# Fitting a helical minibinder to a DUF3307 protein

The surface covered here is a mostly helical patch on a DUF3307 domain-containing protein from an unclassified Wenzhouxiangella, with aromatic and aliphatic side chains alongside a few charged ones. A 90-residue minibinder lays two helices across it. All structures and binding outcomes here are computed predictions, with no assay behind them.

Target: MFTANQIVAHLVGDYILQSDWMVREKGSSTLAATVHVVFYTLPFLLITQSPAALAIIAGTHFVIDRWRLARFLIWAKNRPWPGSRPWSECRKTGYPPELPAWMATWLMILVDNILHILINGAAIYYFG

Starting binder: GKKREAMEEKLKEFQDGLLKAFIIAQAKMFKLGQELQKAKEYLEENDPDFDPDEYDDWLMDLMMKAQLFNIDDYVDALLKVAGKVRKLYQ

Modelled complex:
Amino acid sequence: MFTANQIVAHLVGDYILQSDWMVREKGSSTLAATVHVVFYTLPFLLITQSPAALAIIAGTHFVIDRWRLARFLIWAKNRPWPGSRPWSECRKTGYPPELPAWMATWLMILVDNILHILINGAAIYYFG
Amino acid sequence: GKKREAMEEKLKEFQDGLLKAFIIAQAKMFKLGQELQKAKEYLEENDPDFDPDEYDDWLMDLMMKAQLFNIDDYVDALLKVAGKVRKLYQ
């Protein structure tokens, strides 16, 4: 279901084919997010020919990156447990202010990667 | 055939290498984060003009850019922090 090829394609798209400009601007600029997603999706052409799978990969990646939705996932997964904080205190990373900034940032990046990999795998499995 | 098997093996080597590089980059980011936190704590204790919120914002920006395998930004950040620490001893 989830293959090394899919993980590598994601890494190529997000880490090799993404410029400093895209990282800096994609969360506030629809143009930057669109350009990023176009390049991000290219490696997946080697994995699937399904238009539905490619549309889901590109579309979800755009939406998540444009509005930095990994923060919401992080906040939501912590909310039902003791010590969780309201969204107003977790807006930067989804993590509460007690977590050191370096760790919150590092984990946010990891959760963003995991979220995209899971969505891509599901899209390819059901439609690919 | 023999040619397809050799190509598949080279592709697997590339894939394994990229996955390994990503894991190593994560270990380096973890180590960098620990060192930048130690530097933050030293600056908080010894620089009366230090702004920890500004440092945290700068650190977040640095780590988000570092996800592009750009090690030079890491080195520049360490040199900048080391320089500020050295000024406190003058």

Each trial makes one or more swaps in the parent, the best binder so far, and is compared with it.

## 1. p.Leu59Tyr and p.Phe69Trp

Problem: On binder helix 2, Leu59 touches target Trp102 and Phe69 touches target Tyr15. What do larger aromatics do?

Solution: The variant is predicted to bind much more weakly, with no reliable placement. Crowding is plausible, but either swap could be responsible.

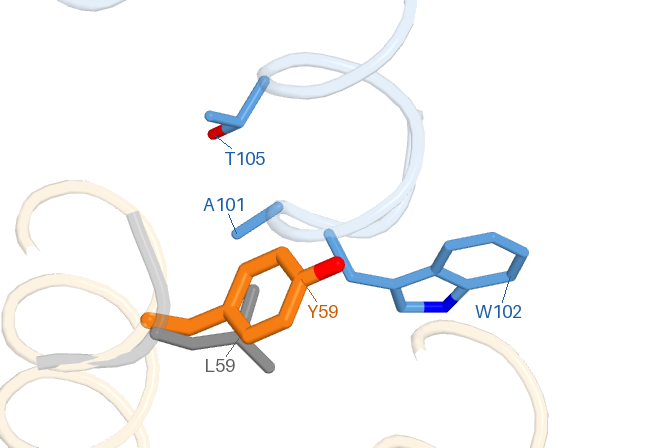
p.Leu59Tyr near target Ala101, Trp102 and Thr105, with the old side chain gray, the new one orange and target residues blue. Only one of the repeated predictions is pictured each time, with dashes for its possible hydrogen bonds; the text counts only contacts that most of the models share.

## 2. p.Phe22Gly and p.Met63Gly

Problem: Binder Phe22 (helix 1) meets target Leu11 and Tyr15, while Met63 (helix 2) meets Trp102, Thr105 and Trp106. What if both become glycine?

Solution: Predicted binding is far weaker, and the arrangement becomes uncertain. Glycine removes hydrophobic surface and tends to loosen helices, and both effects may matter.

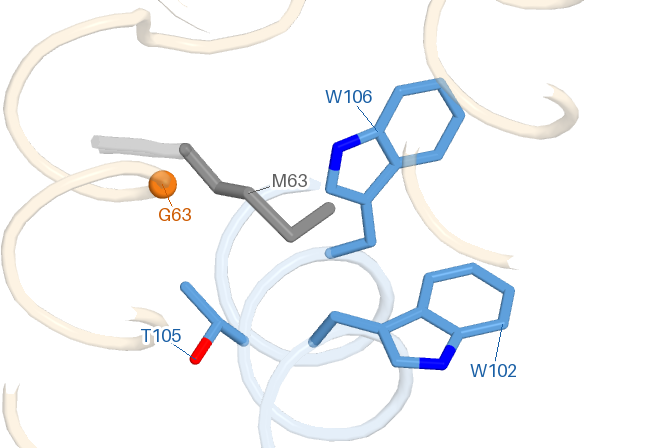
p.Met63Gly beside target Trp102, Thr105 and Trp106.

## 3. p.Phe69Arg

Problem: Binder Phe69 rests against target Tyr15. How does a positive charge fare here?

Solution: This design is predicted to bind more tightly and becomes the parent. Arg69 forms a salt bridge with target Asp20, and binder Asp73 no longer sits close to that like charge. Repulsion seems to give way to attraction.

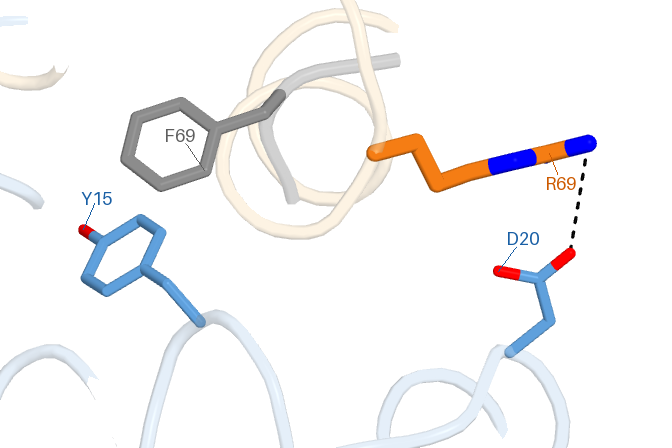
p.Phe69Arg with target Tyr15 and Asp20.

## 4. p.Phe30Leu and p.Met60Val

Problem: Binder Phe30 (helix 1) contacts target Trp102 and Trp106, and Met60 (helix 2) now contacts Lys92 and Thr93. Do smaller hydrophobic residues suit them?

Solution: The pair is predicted to bind more weakly. Leu30 keeps both tryptophans, but Val60 only grazes Ala101 and Thr105. Lost reach may contribute, though neither swap is isolated.

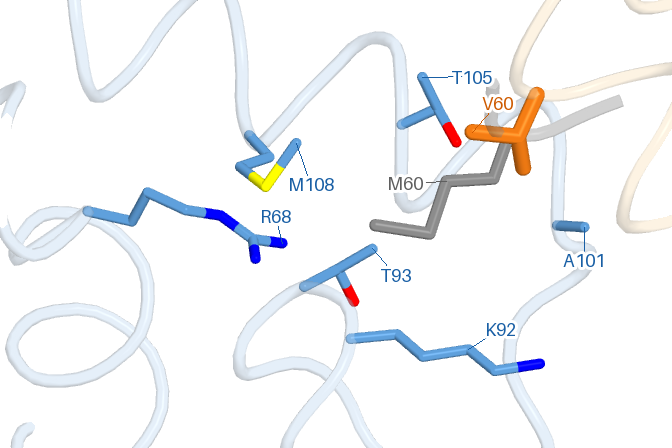
p.Met60Val amid target Lys92, Thr93, Ala101 and Thr105.

## 5. p.Lys65Ile and p.Val75Ile

Problem: On binder helix 2, Lys65 lies near the like-charged target Arg24, and Val75 has no lasting target contact. What does isoleucine do at both?

Solution: Predicted binding tightens, and both swaps carry forward. Ile65 nestles against target Asp20, Val23 and Arg24, Ile75 reaches Ile16, and binder Ile71 gains Tyr15. Relieved repulsion and added hydrophobic contact probably share the credit.

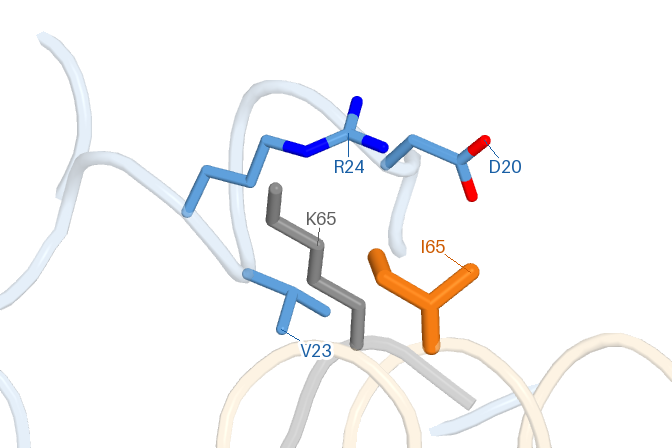
p.Lys65Ile against target Asp20, Val23 and Arg24.

## 6. p.Gln26Phe

Problem: Binder Gln26 (helix 1) has a backbone hydrogen bond with target Trp106 and touches Leu110. What does a ring change?

Solution: Predicted binding is about the same, so the parent stays. Phe26 keeps these interactions and adds nonpolar contact with Trp106 and Ile109. Binder Ile71 and Ile75 lose their target contacts, perhaps cancelling the gain.

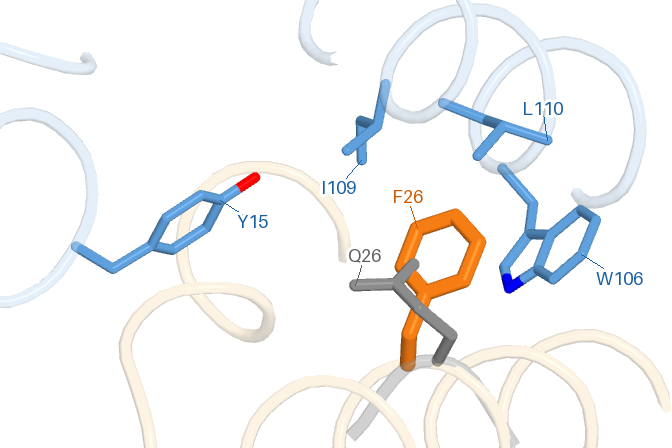
p.Gln26Phe near target Trp106, Ile109 and Leu110.

## 7. p.Ile65Lys and p.Gln67Pro

Problem: Binder Ile65 covers target Asp20, Val23 and Arg24. Nearby Gln67 hydrogen-bonds to Tyr15 and touches Ile109. What follows from lysine and proline?

Solution: The design is predicted to bind far more weakly. Lys65 merely brushes Val23, Pro67 hardly meets Tyr15, and the Arg69 salt bridge disappears. Proline may distort helix 2, while the restored charge may also hurt.

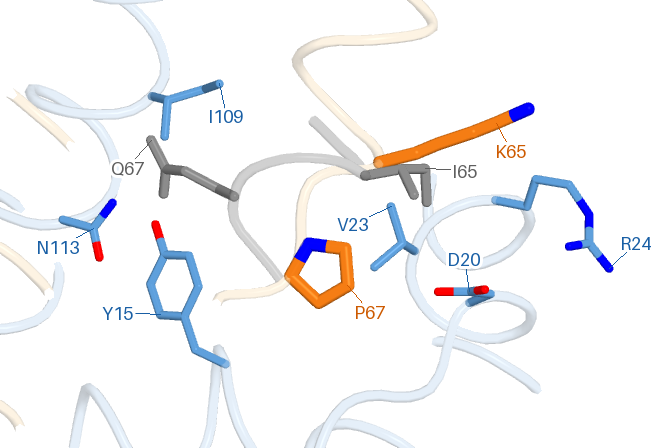
p.Ile65Lys and p.Gln67Pro near target Tyr15, Asp20, Val23, Arg24 and Ile109.

## 8. p.Met63Thr

Problem: Binder Met63 lies against target Trp102, Thr105 and Trp106. How does threonine compare?

Solution: This swap alone makes predicted binding much weaker and leaves no dependable pose. Threonine, like glycine earlier, probably lacks the length to fill the space beside the tryptophans.

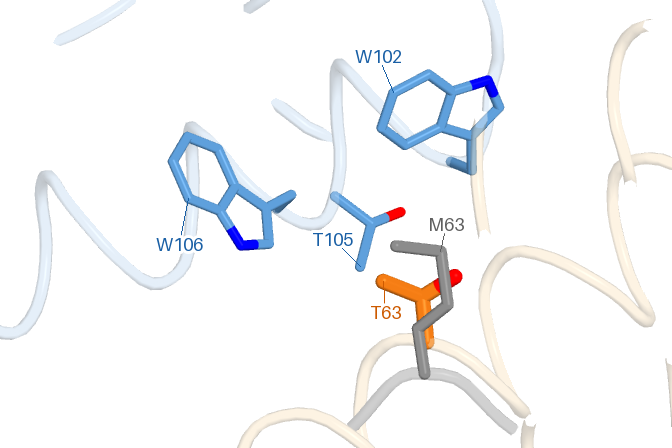
p.Met63Thr beside target Trp102, Thr105 and Trp106.

## 9. p.Gln15Met and p.Tyr74Phe

Problem: Binder Gln15 (helix 1) hydrogen-bonds to target Asn5 and touches Val8. Tyr74 (helix 2) makes no consistent target contact. What if both become less polar?

Solution: The variant is predicted to bind more tightly and takes over as parent. Met15 trades the hydrogen bond for a fit against Ala4, Asn5 and Val8, while Phe74 stays off the interface. The contacts point toward Met15, but an indirect effect of Phe74 remains possible.

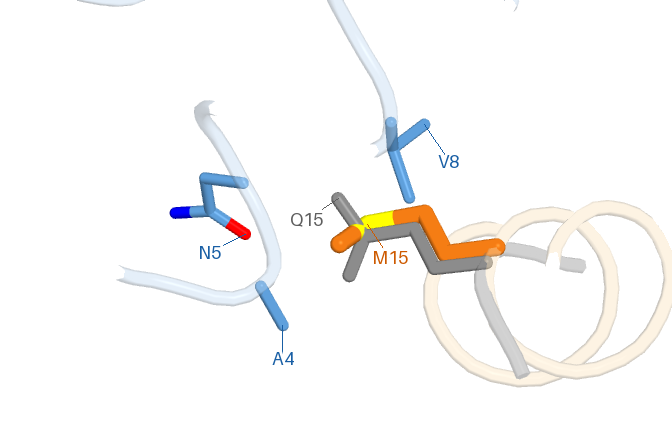
p.Gln15Met with target Ala4, Asn5 and Val8.

## 10. p.Met60Asp

Problem: Binder Met60 now touches target Lys92 and Thr105. How does an acid fare near that lysine?

Solution: Predicted binding weakens sharply. The binder shifts, and Asp60 hydrogen-bonds to the backbone of target Trp102 without pairing with Lys92. Binder Leu18 and Leu19 lose hydrophobic contacts. A short, charged side chain seems a poor substitute for methionine's flexible nonpolar one.

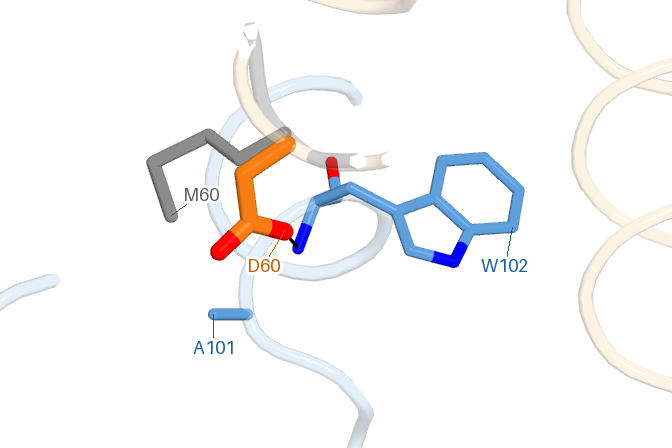
p.Met60Asp near target Ala101 and Trp102, with the old binder laid onto the new pose.

## 11. p.Met64Leu

Problem: Binder Met64 (helix 2) spans target Val23 and Ile109. Does branching matter?

Solution: Predicted binding is essentially unchanged, and the swap is not kept. Leu64 holds Ile109 but loses Val23, suggesting that the latter contact is dispensable here.

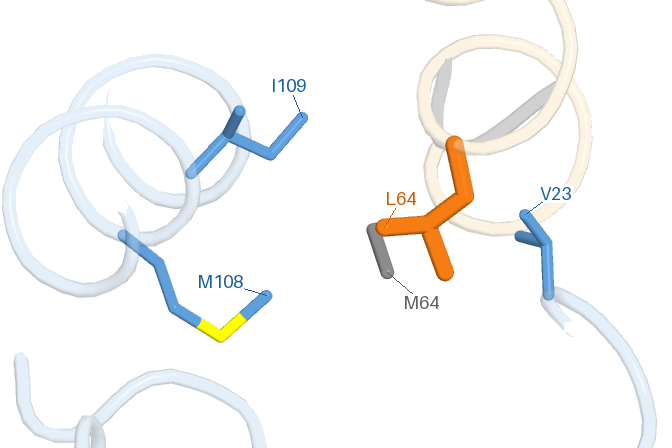
p.Met64Leu near target Val23, Met108 and Ile109.

## 12. p.Met64Leu and p.Gln67Ala

Problem: Binder Met64 touches target Val23 and Ile109, while Gln67 touches Ile109 and hydrogen-bonds to Tyr15. What happens with leucine and alanine together?

Solution: The variant is predicted to bind about as tightly as the parent, which stays. Both new residues touch Ile109, and binder Leu68 gains Gln18 and Ser19. The lost hydrogen bond appears expendable, perhaps because helix-friendly alanine preserves the backbone where proline may not.

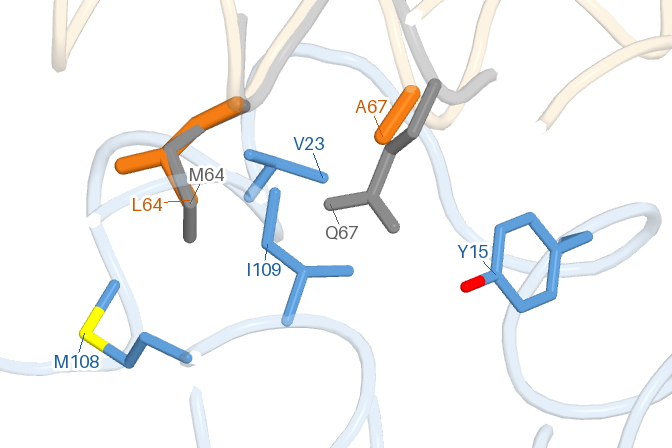
p.Met64Leu and p.Gln67Ala near target Tyr15, Val23 and Ile109.

## 13. p.Met15Gln and p.Met60Ile

Problem: Binder Met15 meets target Ala4, Asn5 and Val8, and Met60 meets Lys92 and Thr105. What do glutamine and isoleucine bring?

Solution: Weaker binding is predicted. Gln15 regains its hydrogen bond to Asn5 but loses Ala4, while Ile60 keeps methionine's partners and adds Thr93. This fits a nonpolar preference at position 15, though Ile60 could also be costly.

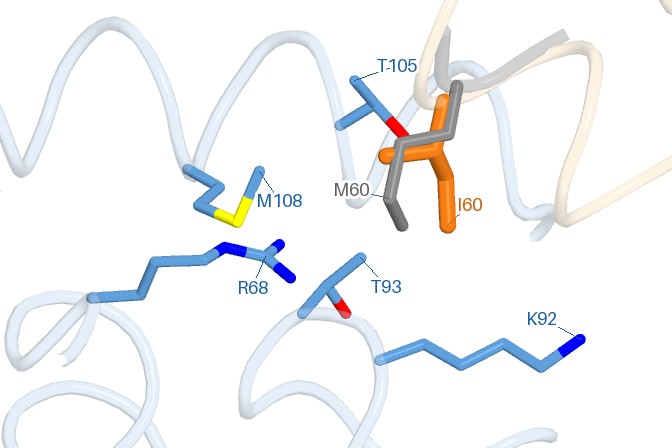
p.Met60Ile among target Lys92, Thr93 and Thr105.

## 14. p.Tyr89Phe

Problem: Binder Tyr89, late in helix 2, has no persistent target contact. Does its hydroxyl matter?

Solution: Predicted binding holds level, and the parent remains. Phe89 also stays clear of the target, which probably explains the indifference.

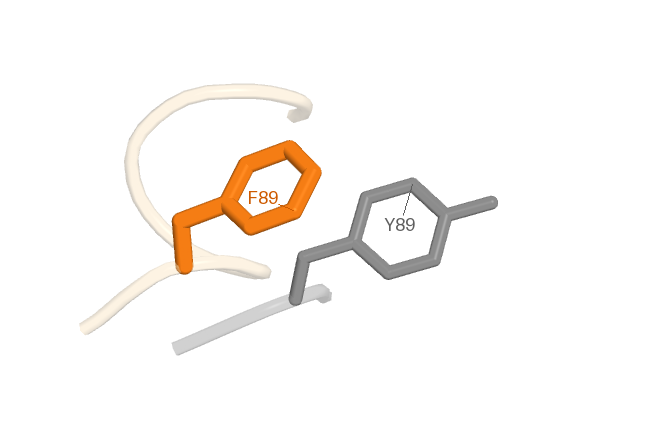
p.Tyr89Phe, with no target residue close enough to draw.

## 15. p.Phe22Leu and p.Leu59Asn

Problem: Binder Phe22 sits against target Leu11 and Tyr15, and Leu59 against Ala101 and Trp102. How do leucine and asparagine serve?

Solution: The pair is predicted to bind much more weakly. Leu22 retains only Leu11, Asn59 loses steady contact, and binder Leu18 slips off Leu11 and Ile16. Hydrophobic coverage shrinks on both helices, so either swap may be responsible.

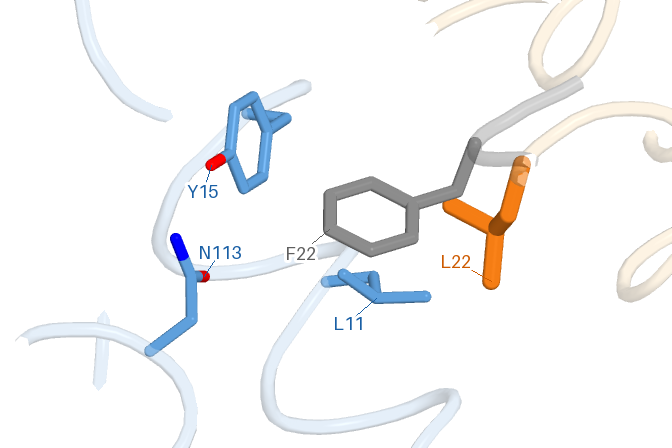
p.Phe22Leu near target Leu11, Tyr15 and Asn113.

## 16. p.Leu19Ile and p.Met60Ile

Problem: Binder Leu19 (helix 1) touches target Val8, and Met60 touches Lys92 and Thr105. What if both become isoleucine?

Solution: The design is predicted to bind more weakly. Ile19 adds Ile7 and Ile60 keeps the same partners, although binder Leu18 loses Ile16. These contacts offer no clear explanation. Branching near the backbone at position 60 is a suspect, but is never tried alone.

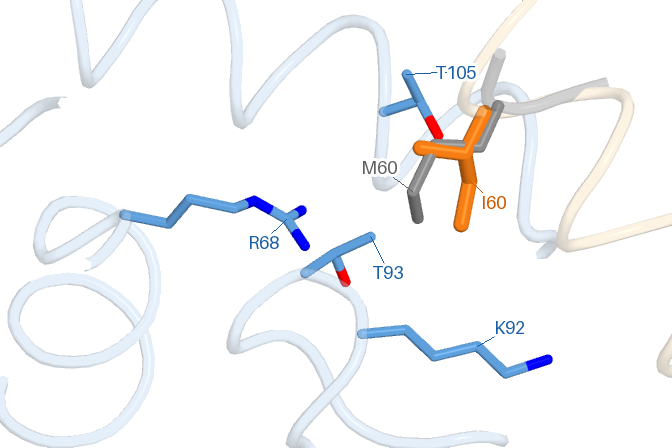
p.Met60Ile near target Lys92, Thr93 and Thr105.

## What this target wants

The best design comes from trial 9 and carries p.Gln15Met, p.Lys65Ile, p.Phe69Arg, p.Tyr74Phe and p.Val75Ile. It is predicted to bind far more tightly than the start, with a confidently modelled interface.

Final binder: GKKREAMEEKLKEFMDGLLKAFIIAQAKMFKLGQELQKAKEYLEENDPDFDPDEYDDWLMDLMMIAQLRNIDDFIDALLKVAGKVRKLYQ

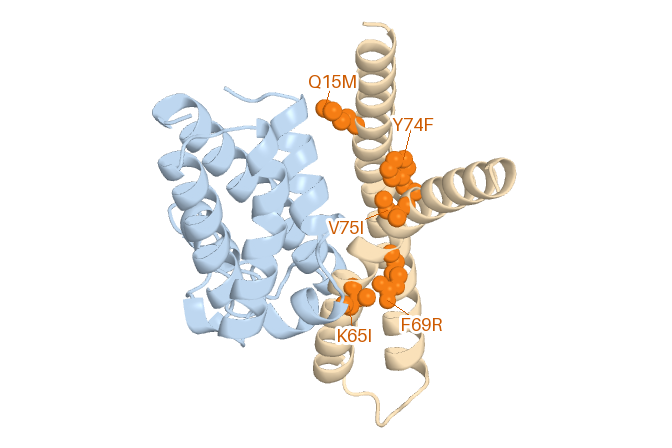
The final complex, with the target pale blue, the binder pale orange and side chains that differ from the start as orange spheres.

The predictions favor broad hydrophobic coverage. Binder Met63, supported by Phe30 and Leu59, covers the region around target Trp102 and Trp106, while Phe22 covers Leu11 and Tyr15. Methionine fares best among the residues tried at 60 and 63. Nonpolar Met15, Ile65 and Ile75 appear to extend the interface, though each arrives with another swap.

Charge is favored where it complements the target, as with binder Arg69 opposite Asp20. Binder positions 26, 64 and 89 tolerate the swaps tried, and 67 accepts alanine alongside Leu64.

The predictions argue most directly against threonine at binder position 63 and aspartate at 60. Paired swaps also caution against shrinking Phe22, putting tyrosine or asparagine at 59, valine or isoleucine at 60, proline at 67, or a lysine next to target Arg24.